Stepwise edits to an 89-residue minibinder against a Caudoviricetes endonuclease

The target is an endonuclease from Caudoviricetes, and the sequence shown may be only one domain of it. Every structure and every binding effect described here came out of a computer model; none was measured at the bench.

Target sequence: MLELIQDARNREPNCALYLYYIPRESLYYIADHHLKVKMPDGSWKEHLRYIDCFNPSNTYARSLDMFKVDRWQVLTASEAREFYETGNLPL
Starting binder: MSKEDIEKIVKALKELKKKGYSSKEELINAMVKVLKELGLEKEAKKFEKLLKKAKGVKSIDDFIEVMFRILIILGLVPQKYANEVMGIN

Backbone model:
Amino acid sequence: MLELIQDARNREPNCALYLYYIPRESLYYIADHHLKVKMPDGSWKEHLRYIDCFNPSNTYARSLDMFKVDRWQVLTASEAREFYETGNLPL
Amino acid sequence: MSKEDIEKIVKALKELKKKGYSSKEELINAMVKVLKELGLEKEAKKFEKLLKKAKGVKSIDDFIEVMFRILIILGLVPQKYANEVMGIN
């Protein structure tokens, strides 16, 4: 997941980033990707906080290592815009 | 888009949030009016079309949040205005 975020930042720096979940074709806004959560063993793990773009009461947090990266894409702001304007995924 | 245009859109969102107890239709029409006054008629049509994806949203506060996110998706408002509009850091 971190590599996907870095790749999206390299494609379009200084923009909002989005998660796209391929199986449901659902789009989420990445609200925070620097969120550190203290685990029961005392360690700190980075989490994504992400929000359904079209239902903001659906708010999620998941550790970066729990993402099945073949089911997810990280989109730039321009890529998310193109998807909603044309129906075409840019990746 | 000029900084002045962006600030007018952000002000409109803040006034809608402050007003509080409007219908979804009133919120849509108010923002569409602002976009048309700025010469953004094509963007206003896209804004309306995308808001149909949020027709199941019950809360007016949540609906205004969706409006803000659509404006970001359309490139009409920068993400950095999130705290000013929504009160979120």

The first step made the edit K53T. K53 sits on helix 3 of the binder, where its long side chain lay against F54 and Y84 of the target. Compared with the starting design, the edit is predicted to weaken binding, so K53 stayed. The model gave no reliable placement for the new threonine. A likely reason is size: threonine is much shorter than lysine and offers less to cover two aromatic residues.

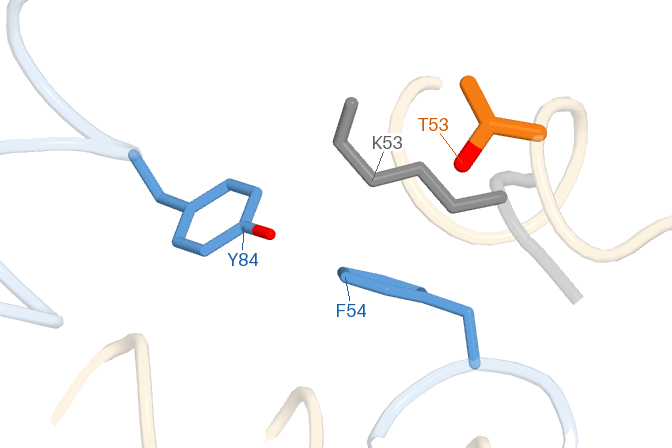
K53T on the binder, with the old side chain in gray, the new one in orange and target residues F54 and Y84 in blue. Throughout, dashed lines are the polar contacts of just the one model drawn; some don't hold up in repeat predictions, and the text doesn't count them.

Next came I73Q, on helix 4. In the starting design, I73 rested against the target's Y18. Predicted affinity was lower with glutamine, and the starting design remained the best design so far. No dependable contacts could be read for Q73. The probable cause is polarity, since an amide group is costly to bury where an oily side chain had been.

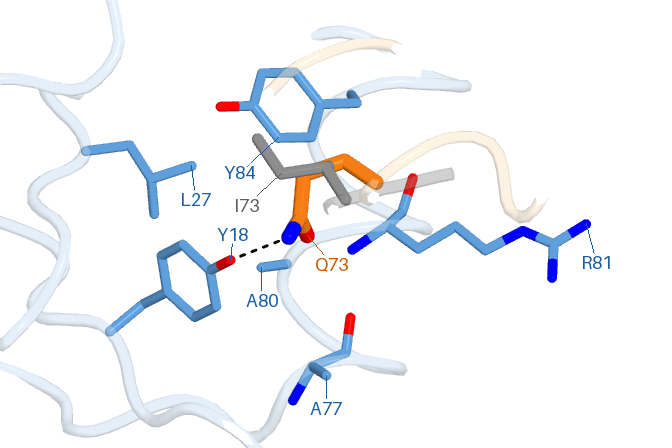
I73Q on the binder, near target residues Y18, A77, A80 and R81.

The third step combined two helix 4 edits, E65Y and R69W. E65 had been lying against the target's P56, and R69 against its Y29. With both changed, the modelled interaction got weaker, and neither edit was kept. Neither new side chain was positioned with any confidence. Both replacements are bulky aromatics that take away a charge, which may not suit this patch, but the step cannot say which of the two did the harm.

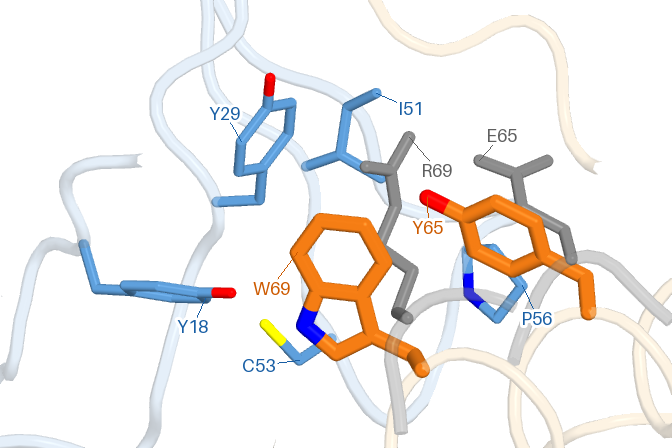
E65Y and R69W on the binder, near target residues Y18, Y29, C53 and P56.

The following step was V66T, also on helix 4. V66 touched both F54 and P56 of the target. Predicted binding was reduced, and valine stayed in place. The contacts of T66 were left unresolved. Threonine and valine are almost the same size and shape, so the likely culprit is the hydroxyl group, which makes the side chain more polar at an apolar contact.

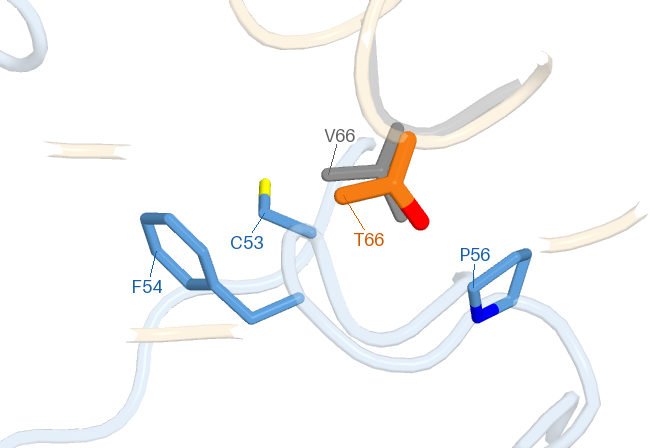
V66T on the binder, near target residues C53, F54 and P56.

The next step returned to position 53 with K53E. The lysine still lay against the target's F54 and Y84. Predicted affinity decreased, so the edit was not carried forward. The model did not settle on a pose for E53. Glutamate is shorter than lysine and carries the opposite charge, and it probably covers the two aromatic residues less well, much as threonine seemed to.

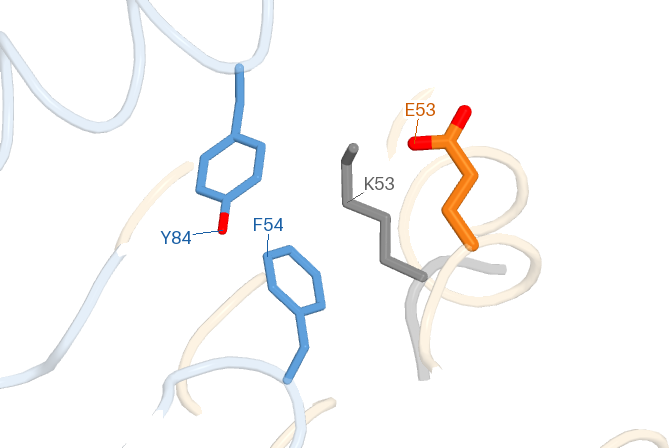
K53E on the binder, near target residues F54 and Y84.

Then came E48I on helix 3. E48 had no lasting contact with the target. The edit is predicted to strengthen binding, and the design carrying I48 became the best design so far. The isoleucine has no steady contact with the target either, so the interface does not explain the gain. An effect within the binder itself is possible, but nothing in the contacts shows it.

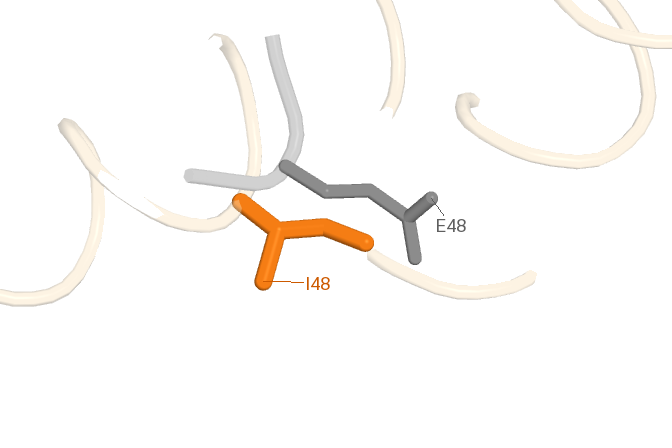
E48I on the binder, with no target residue close enough to be drawn.

The seventh step paired L50F on helix 3 with E65K on helix 4. L50 had been sitting against the target's Y84, and E65 against its P56. Together the edits gave a weaker modelled interaction, and the design with L50 and E65 was retained. Neither new residue had a trustworthy pose. Phenylalanine is apolar like leucine but rigid and bulkier, while lysine reverses the charge at 65. Either change could be to blame, and this step does not separate them.

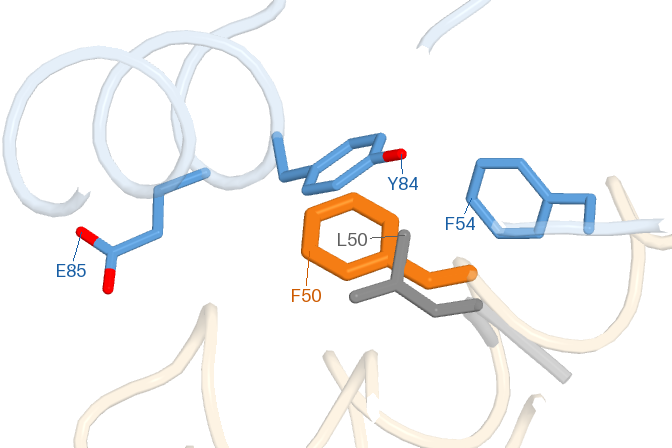
L50F on the binder, near target residues F54, Y84 and E85.

The next step changed position 50 alone, with L50H. The leucine's contact was again the target's Y84. Predicted binding was greatly reduced, and L50 was kept. The placement of H50 was too uncertain to interpret. Histidine is far more polar than leucine, and that is the simplest explanation for such a large loss at a spot where an oily side chain had been meeting an aromatic one.

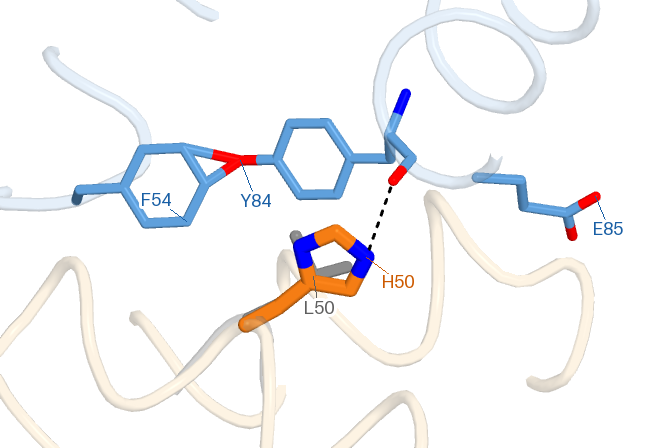
L50H on the binder, near target residues F54, Y84 and E85.

Position 50 came up once more, this time as L50M, with the leucine still against the target's Y84. Predicted affinity was higher, and M50 joined I48 in the best design so far. The methionine kept the contact with Y84, and the binder's D62 gained a hydrogen bond to the target's S57. Methionine is apolar like leucine but longer and more flexible, which may let it settle better against the tyrosine.

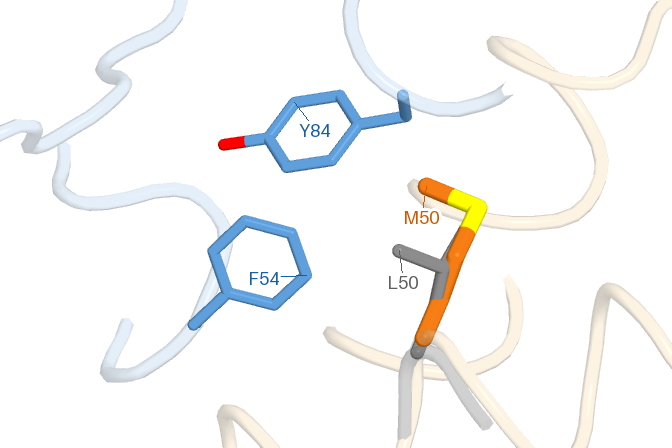
L50M on the binder, near target residues F54 and Y84.

The tenth step made two helix 3 edits, M50V and A54L. M50 was in contact with the target's Y84, and the binder's A54 with the target's F54. The pair is predicted to weaken binding severely, so M50 and A54 both stayed. Neither replacement could be placed reliably. Valine is shorter than methionine and may leave Y84 less covered, while leucine is larger than alanine and may crowd F54. The loss belongs to the pair, and its division between them is unknown.

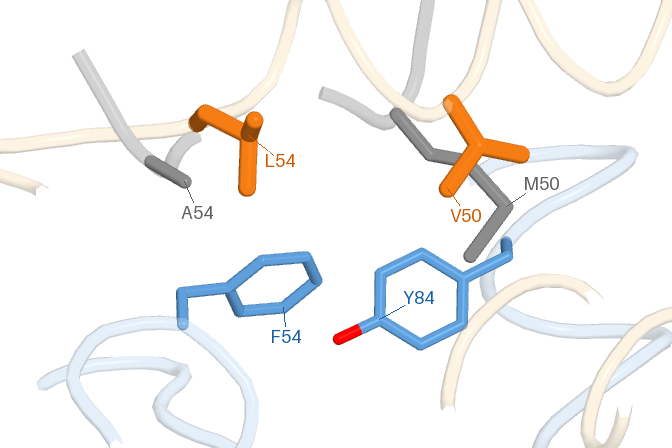
M50V and A54L on the binder, near target residues F54 and Y84.

The step after that joined K53F on helix 3 with Q79E on helix 5. K53 lay against F54 and Y84 of the target, and Q79 against its A16. Predicted binding was improved, and both edits were carried forward into the best design so far. F53 kept the contacts with F54 and Y84, while E79 had only a light touch on A16. An aromatic, apolar side chain suits two aromatic neighbors, so F53 is the likelier source of the gain, though the step did not test it alone.

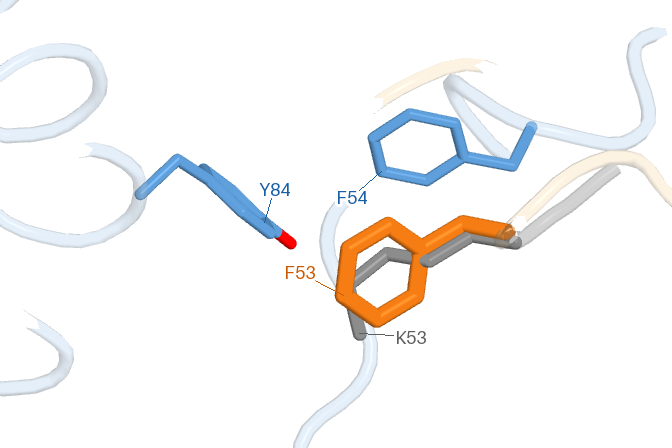
K53F on the binder, near target residues F54 and Y84.

Next was D62F, on helix 4. D62 lay against the target's P56 and formed a hydrogen bond to S57. With phenylalanine there, the modelled interaction became much weaker, and D62 was retained. No convincing pose emerged for F62. Its side chain cannot form a hydrogen bond, so losing the link to S57 is a reasonable explanation.

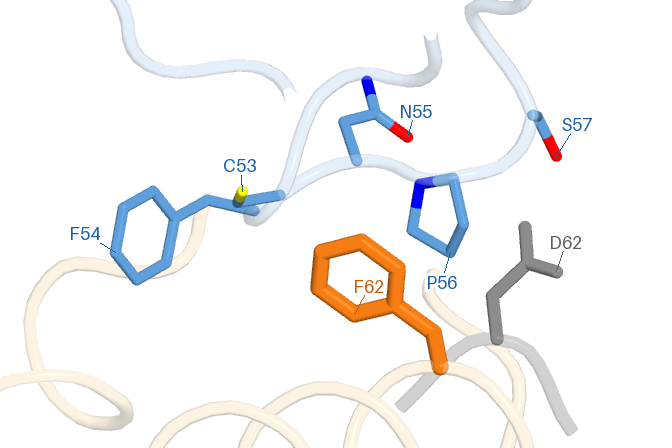
D62F on the binder, laid onto the earlier design's pose, near target residues F54, N55, P56 and S57.

The following step was V57G, in a loop of the binder. V57 made only slight contact with the target's F54 and N55. Predicted affinity decreased, and the valine stayed. The contacts did shift: the backbone of G57 formed a hydrogen bond to N55, and the binder's K55 gained a backbone-to-backbone hydrogen bond with F54, while D62 lost its hydrogen bond to S57. Glycine has no side chain and makes a loop more flexible, and that cost, along with the lost D62 bond, may have outweighed the new bonds.

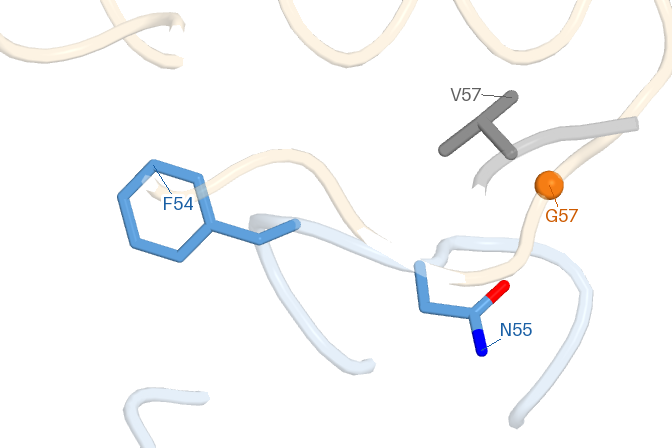
V57G on the binder, near target residues F54 and N55.

The next step made the edit K46L on helix 3. K46 lay against the target's E85 and formed a salt bridge with it, but it also sat close to R81, which carries the same positive charge. Predicted binding was greatly improved, and L46 entered the best design so far. The leucine rested against both Y84 and E85. Nearby, the binder's K42 formed a salt bridge with E85, though it too sat close to R81, and E43 formed one with R81. E65 lost a hydrogen bond to Y29. The gain probably reflects the added apolar contact with Y84, with neighboring residues supplying the charge pairing that K46 had provided.

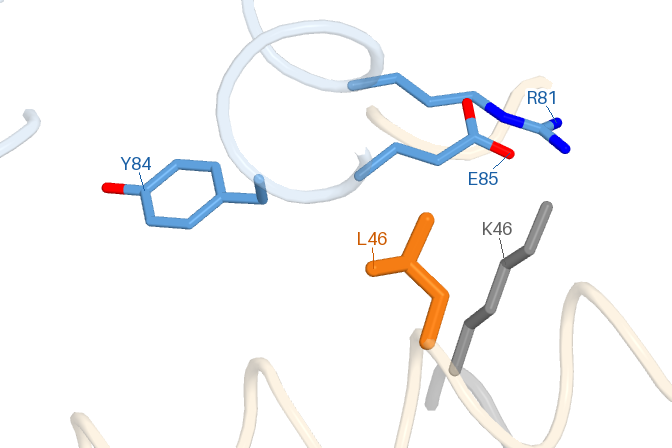
K46L on the binder, near target residues R81, Y84 and E85.

The fifteenth step was I72V on helix 4. I72 only brushed against Y18 and A77 of the target. Predicted binding was essentially unchanged, and the isoleucine was kept. V72 made the same light contacts. Valine is just slightly smaller and equally apolar, so little difference would be expected at the edge of an interface.

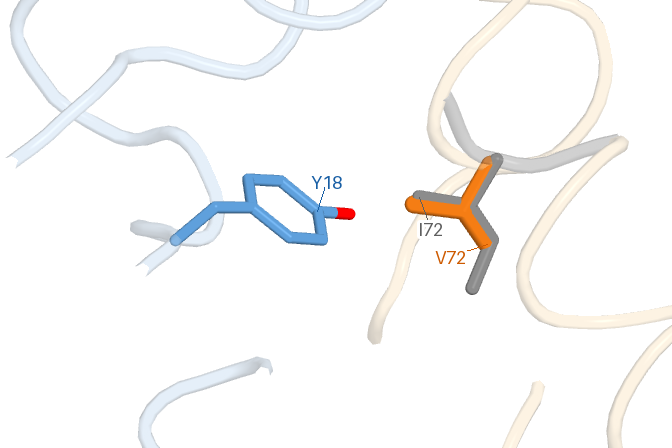
I72V on the binder, near target residue Y18.

Then came I70V on helix 4 together with I88V in a loop near the binder's end. I70 lay against the target's F54, while I88 had no lasting contact with the target. Predicted affinity was about the same, and the best design so far kept both isoleucines. V70 touched F54 more lightly, and V88 still made no steady contact. Both edits trim a little apolar bulk, which the model seems to tolerate here, although small opposing effects could have cancelled out.

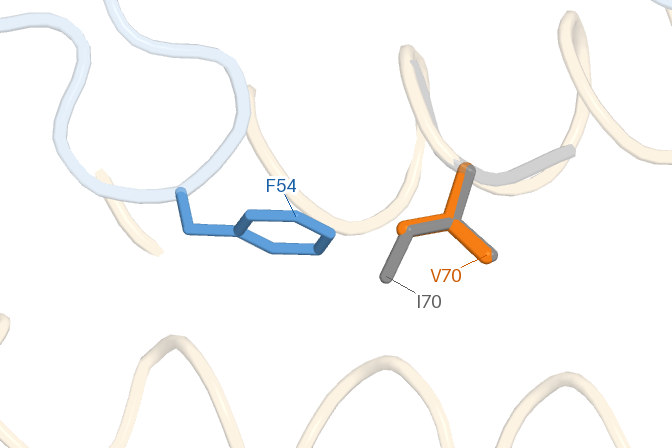
I70V on the binder, near target residue F54.

The next step combined K49Y on helix 3 with I73R on helix 4. The side chain of K49 formed a hydrogen bond to the backbone of the target's Y84, and I73 lay against Y18, A80 and R81. The two edits sharply lowered predicted affinity, and K49 and I73 were kept. Neither new side chain had a pose worth reading. Arginine at 73 would bring a positive charge near R81, a plausible source of trouble, but the share due to K49Y cannot be told apart.

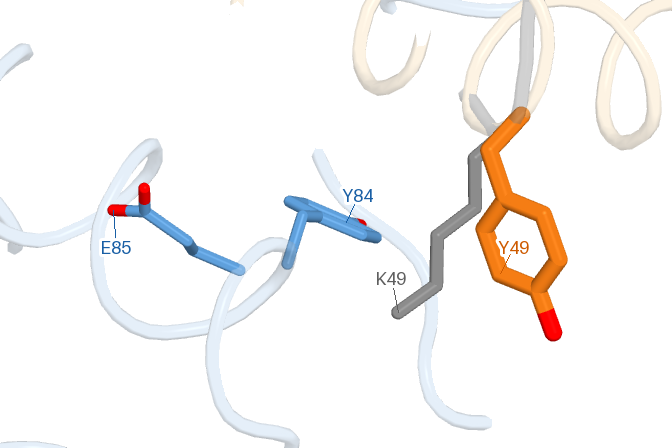
K49Y on the binder, laid onto the earlier design's pose, near target residues Y84 and E85.

The last step paired M50E on helix 3 with E79D on helix 5. M50 was in contact with F54 and Y84 of the target, and E79 only grazed A16. The modelled interaction got far weaker, and M50 and E79 stayed. The model could not place either new residue with confidence. A negative charge in place of an apolar side chain between F54 and Y84 is the likelier cause, given how slight the contact at 79 was, but the edits were not tested apart.

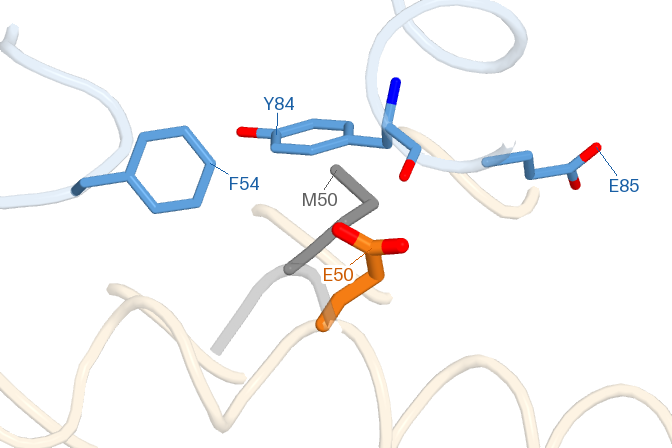
M50E on the binder, near target residues F54, Y84 and E85.

The overall best is therefore the design reached with K46L, which also carries E48I, L50M, K53F and Q79E. Its predicted binding is far stronger than that of the starting design, and its interface is modelled with confidence.

Final binder: MSKEDIEKIVKALKELKKKGYSSKEELINAMVKVLKELGLEKEAKLFIKMLKFAKGVKSIDDFIEVMFRILIILGLVPEKYANEVMGIN

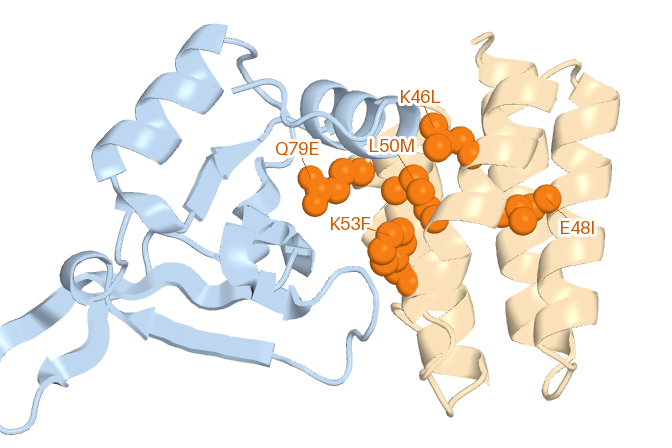
The whole final complex, with the target in pale blue, the binder in pale orange and the side chains that differ from the start as orange spheres.

What does this target want from a binder? The predictions favor an apolar face on helix 3 against the target's F54 and Y84. Position 50 wants a flexible, apolar side chain: methionine did better than leucine, and histidine alone did much worse. Phenylalanine, valine and glutamate there also came with losses, though each was paired with another edit. Position 53 favors a large side chain that covers both aromatics. Threonine and glutamate fell short of lysine, and phenylalanine came with a gain that it shared with Q79E. At position 46, leucine is clearly preferred to lysine, with K42 and E43 close by to pair with E85 and R81.

On helix 4, the predictions favor keeping V66 apolar against F54 and P56, and I73 apolar beside Y18, A80 and R81. Glutamine at 73 was worse on its own, and arginine was part of a pair that did much worse. Positions 70 and 72 appear to accept valine in place of isoleucine, with the caveat that I70V was tested alongside I88V. D62 is best left as a side chain that can hydrogen bond to S57, and the loop at 57 does better with valine than with glycine.

Some points remain open. E65 and R69 were changed only in combinations, all of them unfavorable, so keeping both is the cautious choice. The same goes for K49, with its hydrogen bond to the backbone of Y84, and for A54, which lies against F54. The benefit of I48 has no explanation in the contacts, and the separate effect of E79 is unknown. Above all, the predictions advise against putting polar or charged groups where the binder's apolar side chains meet F54, Y84, P56 and Y18, and against giving up the charge pairs and hydrogen bonds around that apolar center without something to replace them.